Client: A tyrosine is the lone aromatic residue in a mostly helical patch of my target, the CRISPR type III-B/RAMP module-associated protein Cmr5 from Chloroflexota.

The target sequence is: MSTRQTQEQERAAQAWKDVRDDVKGKKEFASEYKALAASAPADIQTNGLGQTLAFWLSKGKGEHKTLYRHLSTWVVQKMGQGDDLLRWITQTDSTRYRQATVESLAFLGWLKRFAQAEL

The starting nanobody is: QVQLQESGGGLVQAGSSLRLACAATGSISSFVLTGWYRQAPGKQRGMVAIIILNSNTFYADSVKGRFTISRDNAKNTVYLQMNSLKPEDTATYYCHAVKVSSTRRYFELYKYWGQGTQVTVSS

Structure prediction before any mutation:
Amino acid sequence: MSTRQTQEQERAAQAWKDVRDDVKGKKEFASEYKALAASAPADIQTNGLGQTLAFWLSKGKGEHKTLYRHLSTWVVQKMGQGDDLLRWITQTDSTRYRQATVESLAFLGWLKRFAQAEL
Amino acid sequence: QVQLQESGGGLVQAGSSLRLACAATGSISSFVLTGWYRQAPGKQRGMVAIIILNSNTFYADSVKGRFTISRDNAKNTVYLQMNSLKPEDTATYYCHAVKVSSTRRYFELYKYWGQGTQVTVSS
Repeated sequence: MSTRQTQEQERAAQAWKDVRDDVKGKKEFASEYKALAASAPADIQTNGLGQTLAFWLSKGKGEHKTLYRHLSTWVVQKMGQGDDLLRWITQTDSTRYRQATVESLAFLGWLKRFAQAEL
Repeated sequence: QVQLQESGGGLVQAGSSLRLACAATGSISSFVLTGWYRQAPGKQRGMVAIIILNSNTFYADSVKGRFTISRDNAKNTVYLQMNSLKPEDTATYYCHAVKVSSTRRYFELYKYWGQGTQVTVSS
């Protein structure tokens, strides 16, 4: 299968896979992930991408680790260099930081939608 | 193997200053996040200040303008300068660090806590 998809279709496909494969069916964990994904866009808009990511890593519960991994893997693959979103955005310029924020919010929109639908 | 050791706590009067230090075994430059948390008796441990790498800092509202976090990679130490101390700052203060090791195929998160140093502020 080699049909290319639009950027939104790629975001949706990966977000669906992330929720289905890593979260769905895991009872209390799924509920916690759903709640975190629901609040994440507002947290980023209020406190910024860097602070929100730092908070998740500091809490470090299963749902924080999983949502961080989903977001970090996607955004770094699409925009960054290296293997970790927080490390990269704290070392990059303000233009790329803003672009990372936009991409993060776009991807989180799909994670939130699928978490609400499937969890 | 990372260990964190706090120092600089003590008993002081309100209005005083203290400087906490957190010495790390191993390079602190490898941590994405370092910071200070505190816990008063009967309360949950709460964030006081964090610094992401060497750049972005964040503070609890109750300490903004009074506390300053800094990081000295050469000395492998994180500092918390605490000015204008109040009785409500009384708590055990814990050093905290996070290292993330990730690739597209795996993700590991390492969290480290110090043993804590007591800060007591008398009125």

Consultant: That is the target's Tyr68, with each chain numbered sequentially rather than by an antibody scheme. All structures and binding effects here are computed, and none has been tested by experiment.

Client: Would the N56Y/V98F mutant be preferred over the starting design?

Consultant: No, the start is predicted to bind better. The replacements put aromatic rings in CDR2 and CDR3, but neither design has a reliable placement on the target, so contacts cannot explain the loss.

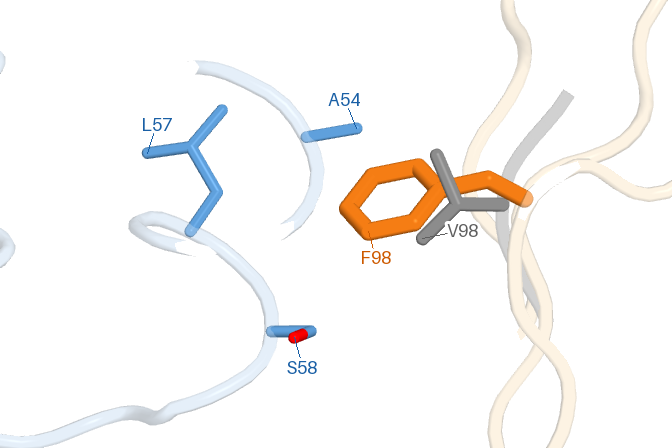
V98F near target Ala54, Leu57 and Ser58, with the old binder overlaid on the new pose, the old side chain gray, the new one orange and target residues blue. Dashes in these pictures mark polar contacts in a single prediction; the text goes by what most predictions agree on, which may be fewer bonds.

Client: What verdict would you give H96N/V100R?

Consultant: Unfavourable; predicted binding goes down. CDR3 trades a histidine ring for an amide and a compact valine for a long, charged arginine. The pose is uncertain, and either replacement could be responsible.

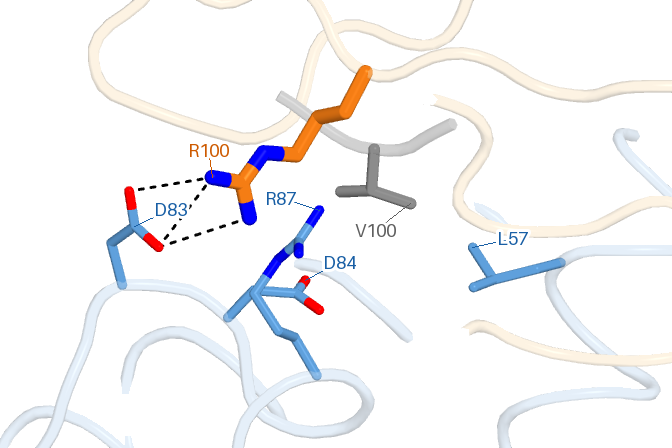
V100R with target Leu57, Asp83, Asp84 and Arg87.

Client: Is the V98I mutant a stronger binder than the start?

Consultant: No, it is modelled as weaker. Isoleucine keeps valine's branching and adds just one carbon to this CDR3 side chain. Without a dependable pose, I cannot say whether that causes crowding.

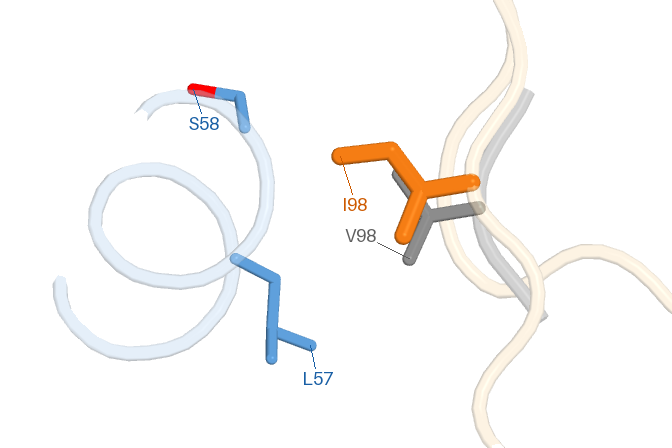
V98I beside target Leu57 and Ser58.

Client: Were the binder to carry V98A, how would it fare?

Consultant: It is expected to do worse than the start. The pose remains unsettled, but since both trimming and enlarging the side chain lose ground, I infer that valine's size suits this position.

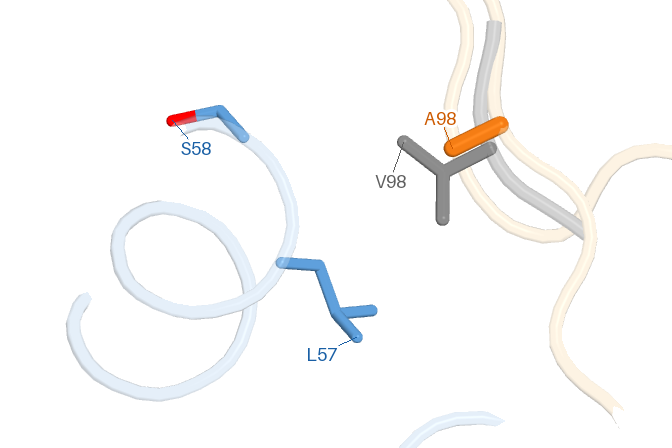
V98A beside target Leu57 and Ser58.

Client: Does S55G/F58N leave affinity intact?

Consultant: No, predicted affinity drops. CDR2 gains a flexible glycine and exchanges an aromatic ring for a small amide. The placement is too doubtful to show which matters.

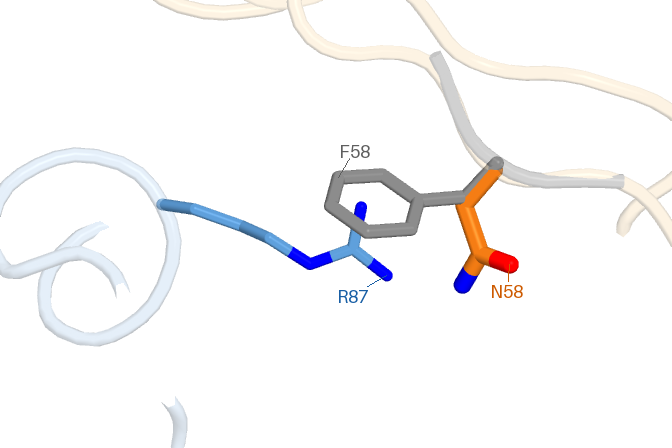
F58N with target Arg87, the old binder overlaid on the new pose.

Client: Does L33H weaken or strengthen the binder's grip?

Consultant: It weakens it, according to the prediction. A hydrophobic CDR1 side chain becomes a polar ring, which generally costs more to bury, though there are no trustworthy contacts to support that explanation.

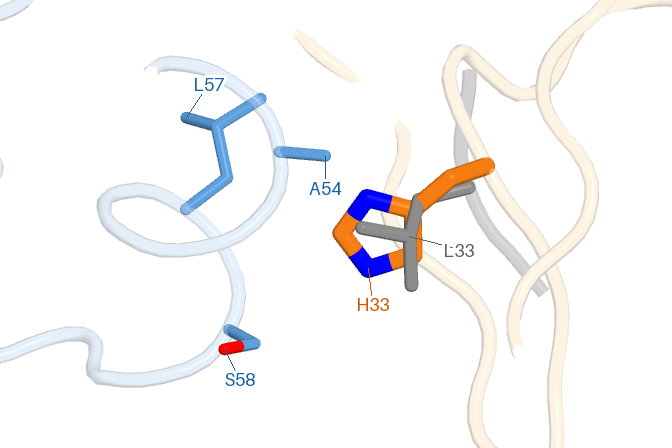
L33H beside target Ala54, Leu57 and Ser58.

Client: Would the S102R/L109E mutant be preferred over the start?

Consultant: No, the start has the better computed binding. Two neutral CDR3 residues become charged, one positive and one negative. With the pose unresolved, I cannot tell whether either finds a partner.

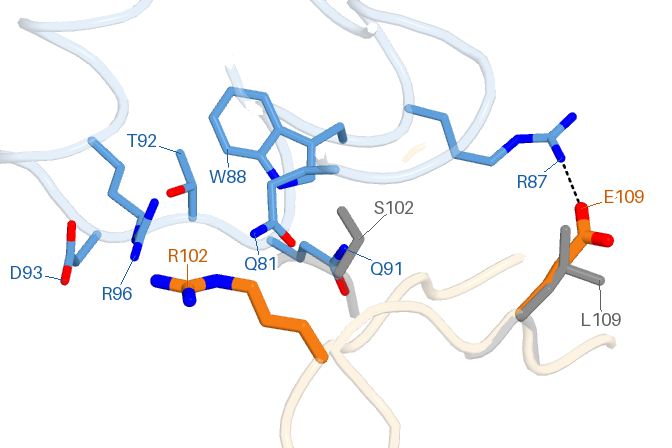
S102R/L109E with target Gln81, Arg87, Trp88, Gln91, Thr92, Asp93 and Arg96, the old binder overlaid on the new pose.

Client: What is your verdict on R104P?

Consultant: Unfavourable; modelled binding falls. Proline removes a positive charge from CDR3 and restricts its backbone, but no reliable contacts link either effect to the result.

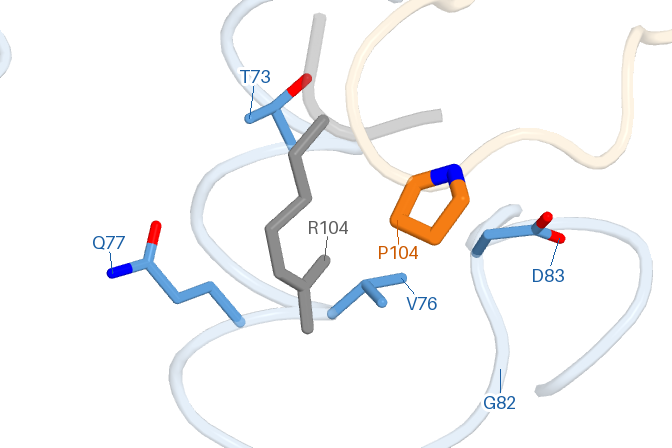
R104P with target Thr73, Val76, Gln77, Gly82 and Asp83.

Client: Is the F31S/I50V mutant a stronger binder than the start?

Consultant: No, it is predicted to be weaker. Both replacements remove hydrophobic bulk, one in CDR1 and one in CDR2. The binder still has no settled position, so the cause stays open.

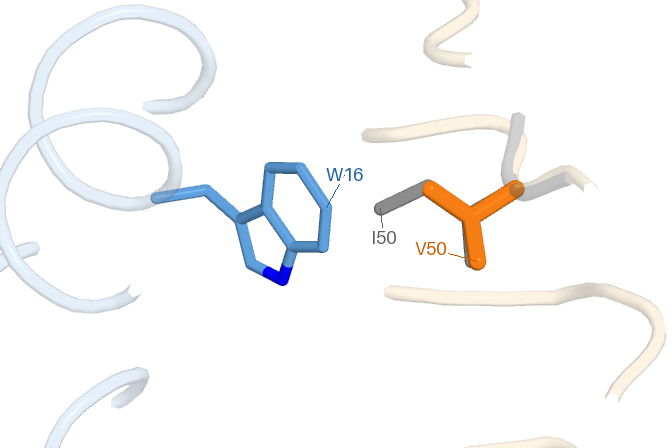
I50V with target Trp16, the old binder overlaid on the new pose.

Client: How would the binder fare with R104I?

Consultant: Likely worse than the start, by the prediction, and again without a dependable pose. Isoleucine and proline both lose here, which hints that the arginine's charge or length is useful.

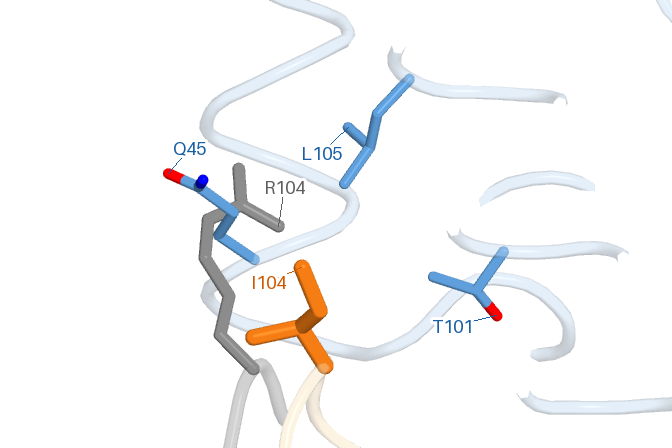
R104I with target Gln45, Thr101 and Leu105, the old binder overlaid on the new pose.

Client: Does F58R/L109G preserve affinity?

Consultant: No, computed affinity drops, and the start remains the best design so far. A CDR2 ring becomes a charged chain, and CDR3 loses a leucine side chain altogether. The pose is too uncertain to assign blame.

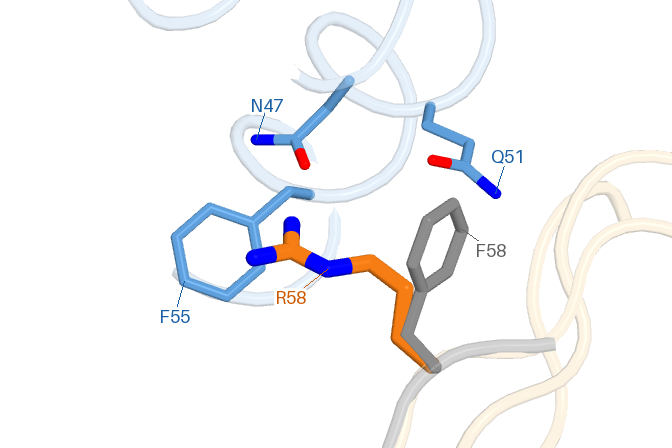
F58R with target Asn47, Gln51 and Phe55, the old binder overlaid on the new pose.

Client: Does I52L weaken or strengthen the grip?

Consultant: It greatly strengthens the predicted grip, and this mutant becomes the best design so far. The binder now has a well-defined pose, with its CDR2 Leu52 resting against target Thr90. Leucine is the same size as isoleucine but branches one carbon farther from the backbone, so I infer that shape lets the loop settle. That one contact hardly explains so large a gain by itself.

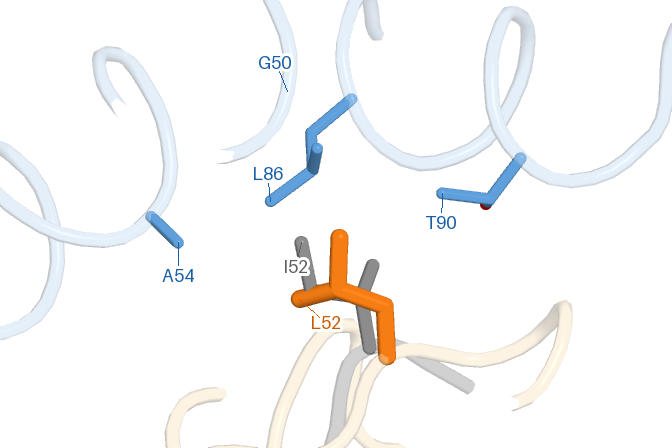
I52L with target Gly50, Ala54, Leu86 and Thr90.

Client: Would adding S102F/K111E be preferred over I52L alone?

Consultant: No, I52L alone is predicted to bind far better, so it stays. In CDR3, Ser102 hydrogen-bonds to the backbone of target Asp83, whereas Phe102 only leans on that residue. Binder Lys111 bonds to the backbone of target Ser58 and Lys59, and Glu111 exchanges those bonds for a salt bridge with target Lys65.

Elsewhere, binder Leu33 gains contact with target Leu57 while binder Val100 loses it, and binder Tyr37 now touches and hydrogen-bonds to target Ser58. The lost backbone bonds may outweigh these gains, since glutamate cannot donate to a carbonyl as lysine does, but the two replacements cannot be separated.

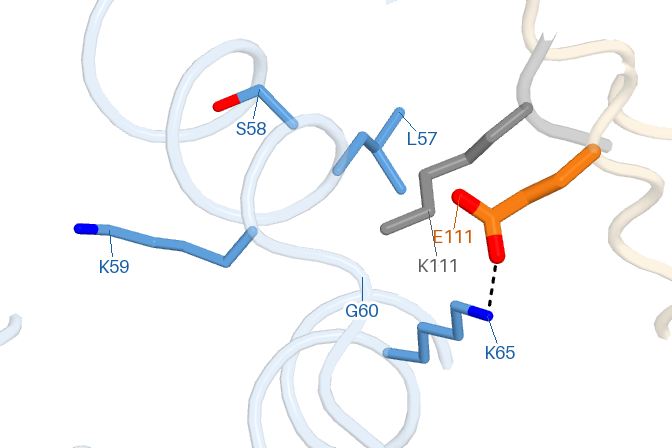
K111E with target Leu57, Ser58, Lys59, Gly60 and Lys65.

Client: What verdict would you give L109I?

Consultant: Favourable; predicted binding goes up, and it is carried forward with I52L. This CDR3 residue lies against target Leu57 and Lys65 both before and after. The differences are in its neighbours: binder Glu108 gains a salt bridge with target Lys65, and binder Lys111 moves its hydrogen bonding from the backbone of target Ser58 and Lys59 to that of Gly60. Branching closer to the backbone may adjust the loop while keeping the hydrophobic contact.

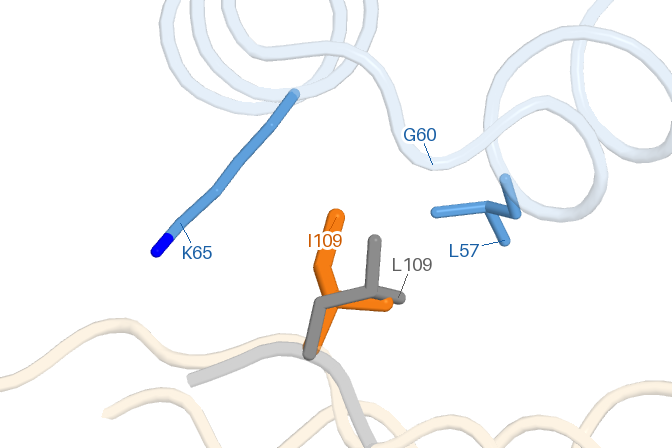
L109I with target Leu57, Gly60 and Lys65.

Client: Is the K111F mutant a stronger binder than the best design so far?

Consultant: No, it is modelled as about equivalent, and the lysine stays. The hydrogen bond to the backbone of target Gly60 gives way to a ring lying against Gly60 and Lys65. Binder Tyr37 gains a bond to the backbone of target Ser58, and binder Leu52 and Phe107 reach target Ala54 and Ser72, respectively.

Against that, binder Val100 leaves target Leu57, and target Lys65 loses both its contact with binder Phe107 and its salt bridge with binder Glu108. The gains and losses seem to cancel, so a positive charge at binder position 111 does not look essential.

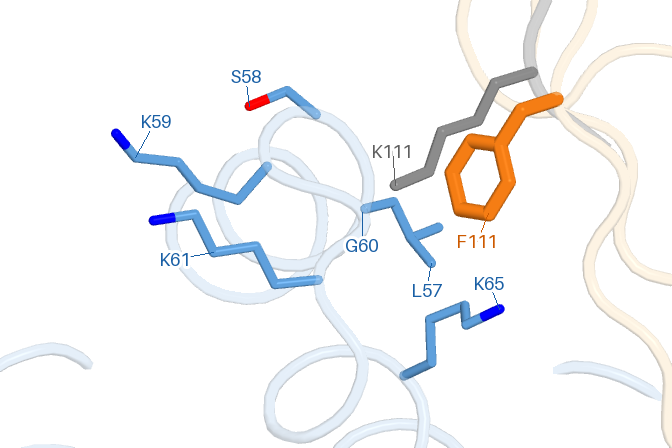
K111F with target Leu57, Ser58, Lys59, Gly60, Lys61 and Lys65.

Client: Were the binder to carry F58Y/S102A, how would it fare?

Consultant: It is expected to bind better than the best design so far, and both replacements are kept. Binder Tyr58 sits against target Gln51 as the phenylalanine did, now with a hydroxyl that may suit a polar neighbour. Binder Ala102 gives up serine's hydrogen bond to the backbone of target Asp83 but still touches that residue, so this bond appears dispensable.

Binder Tyr37 and Lys111 gain bonds to the backbone of target Ser58 and Leu57, respectively. Binder Phe107 shifts from target Lys65 to Ser72, and the salt bridge from binder Glu108 to Lys65 is lost. The benefit may come from this resettling, and neither replacement can take the credit alone.

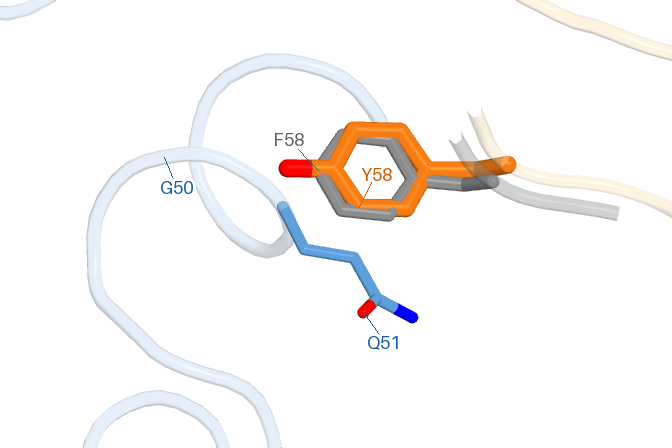
F58Y beside target Gly50 and Gln51.

Client: Does S30Y leave affinity intact?

Consultant: Yes, predicted affinity is essentially unchanged, and the serine is retained. This CDR1 residue hydrogen-bonds to target Arg87 through its own backbone, as either serine or tyrosine. That probably explains why a much larger side chain makes so little difference.

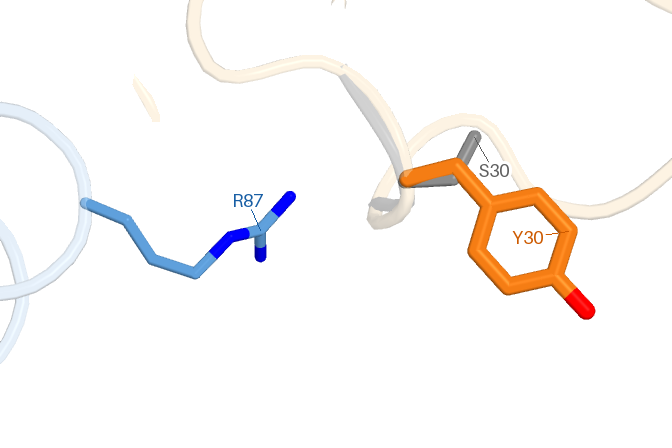
S30Y beside target Arg87.

Client: Which design is best overall?

Consultant: The one carrying I52L/F58Y/S102A/L109I. It is predicted to bind far better than the start, and its interface is modelled with confidence.

Its sequence is: QVQLQESGGGLVQAGSSLRLACAATGSISSFVLTGWYRQAPGKQRGMVAIILLNSNTYYADSVKGRFTISRDNAKNTVYLQMNSLKPEDTATYYCHAVKVSATRRYFEIYKYWGQGTQVTVSS

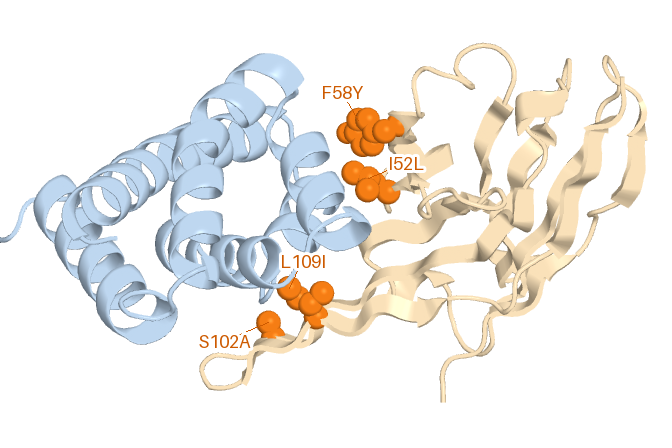
The whole final complex, with the target pale blue, the binder pale orange and the side chains that differ from the start as orange spheres.

Client: What does this target want from a binder?

Consultant: The predictions favor hydrophobic side chains of a particular shape against its helices. The clearest cases are leucine at binder position 52, against target Ala54 and Thr90, and isoleucine at 109, against target Leu57 and Lys65. Each does better than its isomer. Binder Val98 and Val100 also gather around target Leu57, and binder Leu33 covers target Ala54 and Ser58. Target Tyr68 meets binder Val100 and Phe107. Tyrosine at binder position 58, on target Gln51, and a small alanine at 102, on target Asp83, are favored as a pair.

Hydrogen bonds complete the modelled interface. Binder Tyr37 and His96 bond to target Ser58, binder Lys111 reaches the backbone of target Leu57, Ser58 and Gly60, and the backbone of binder Ser29 and Ser30 holds target Arg87. Tyrosine at binder position 30 and phenylalanine at 111 are tolerated without clear benefit.

The predictions argue against resizing binder Val98, putting histidine at 33, or replacing Arg104 with proline or isoleucine, although those comparisons come from uncertain poses. They also strongly disfavor phenylalanine at 102 combined with glutamate at 111. A salt bridge to target Lys65 is a poor guide, since it appears in both a gain and a loss, and the best design does without it.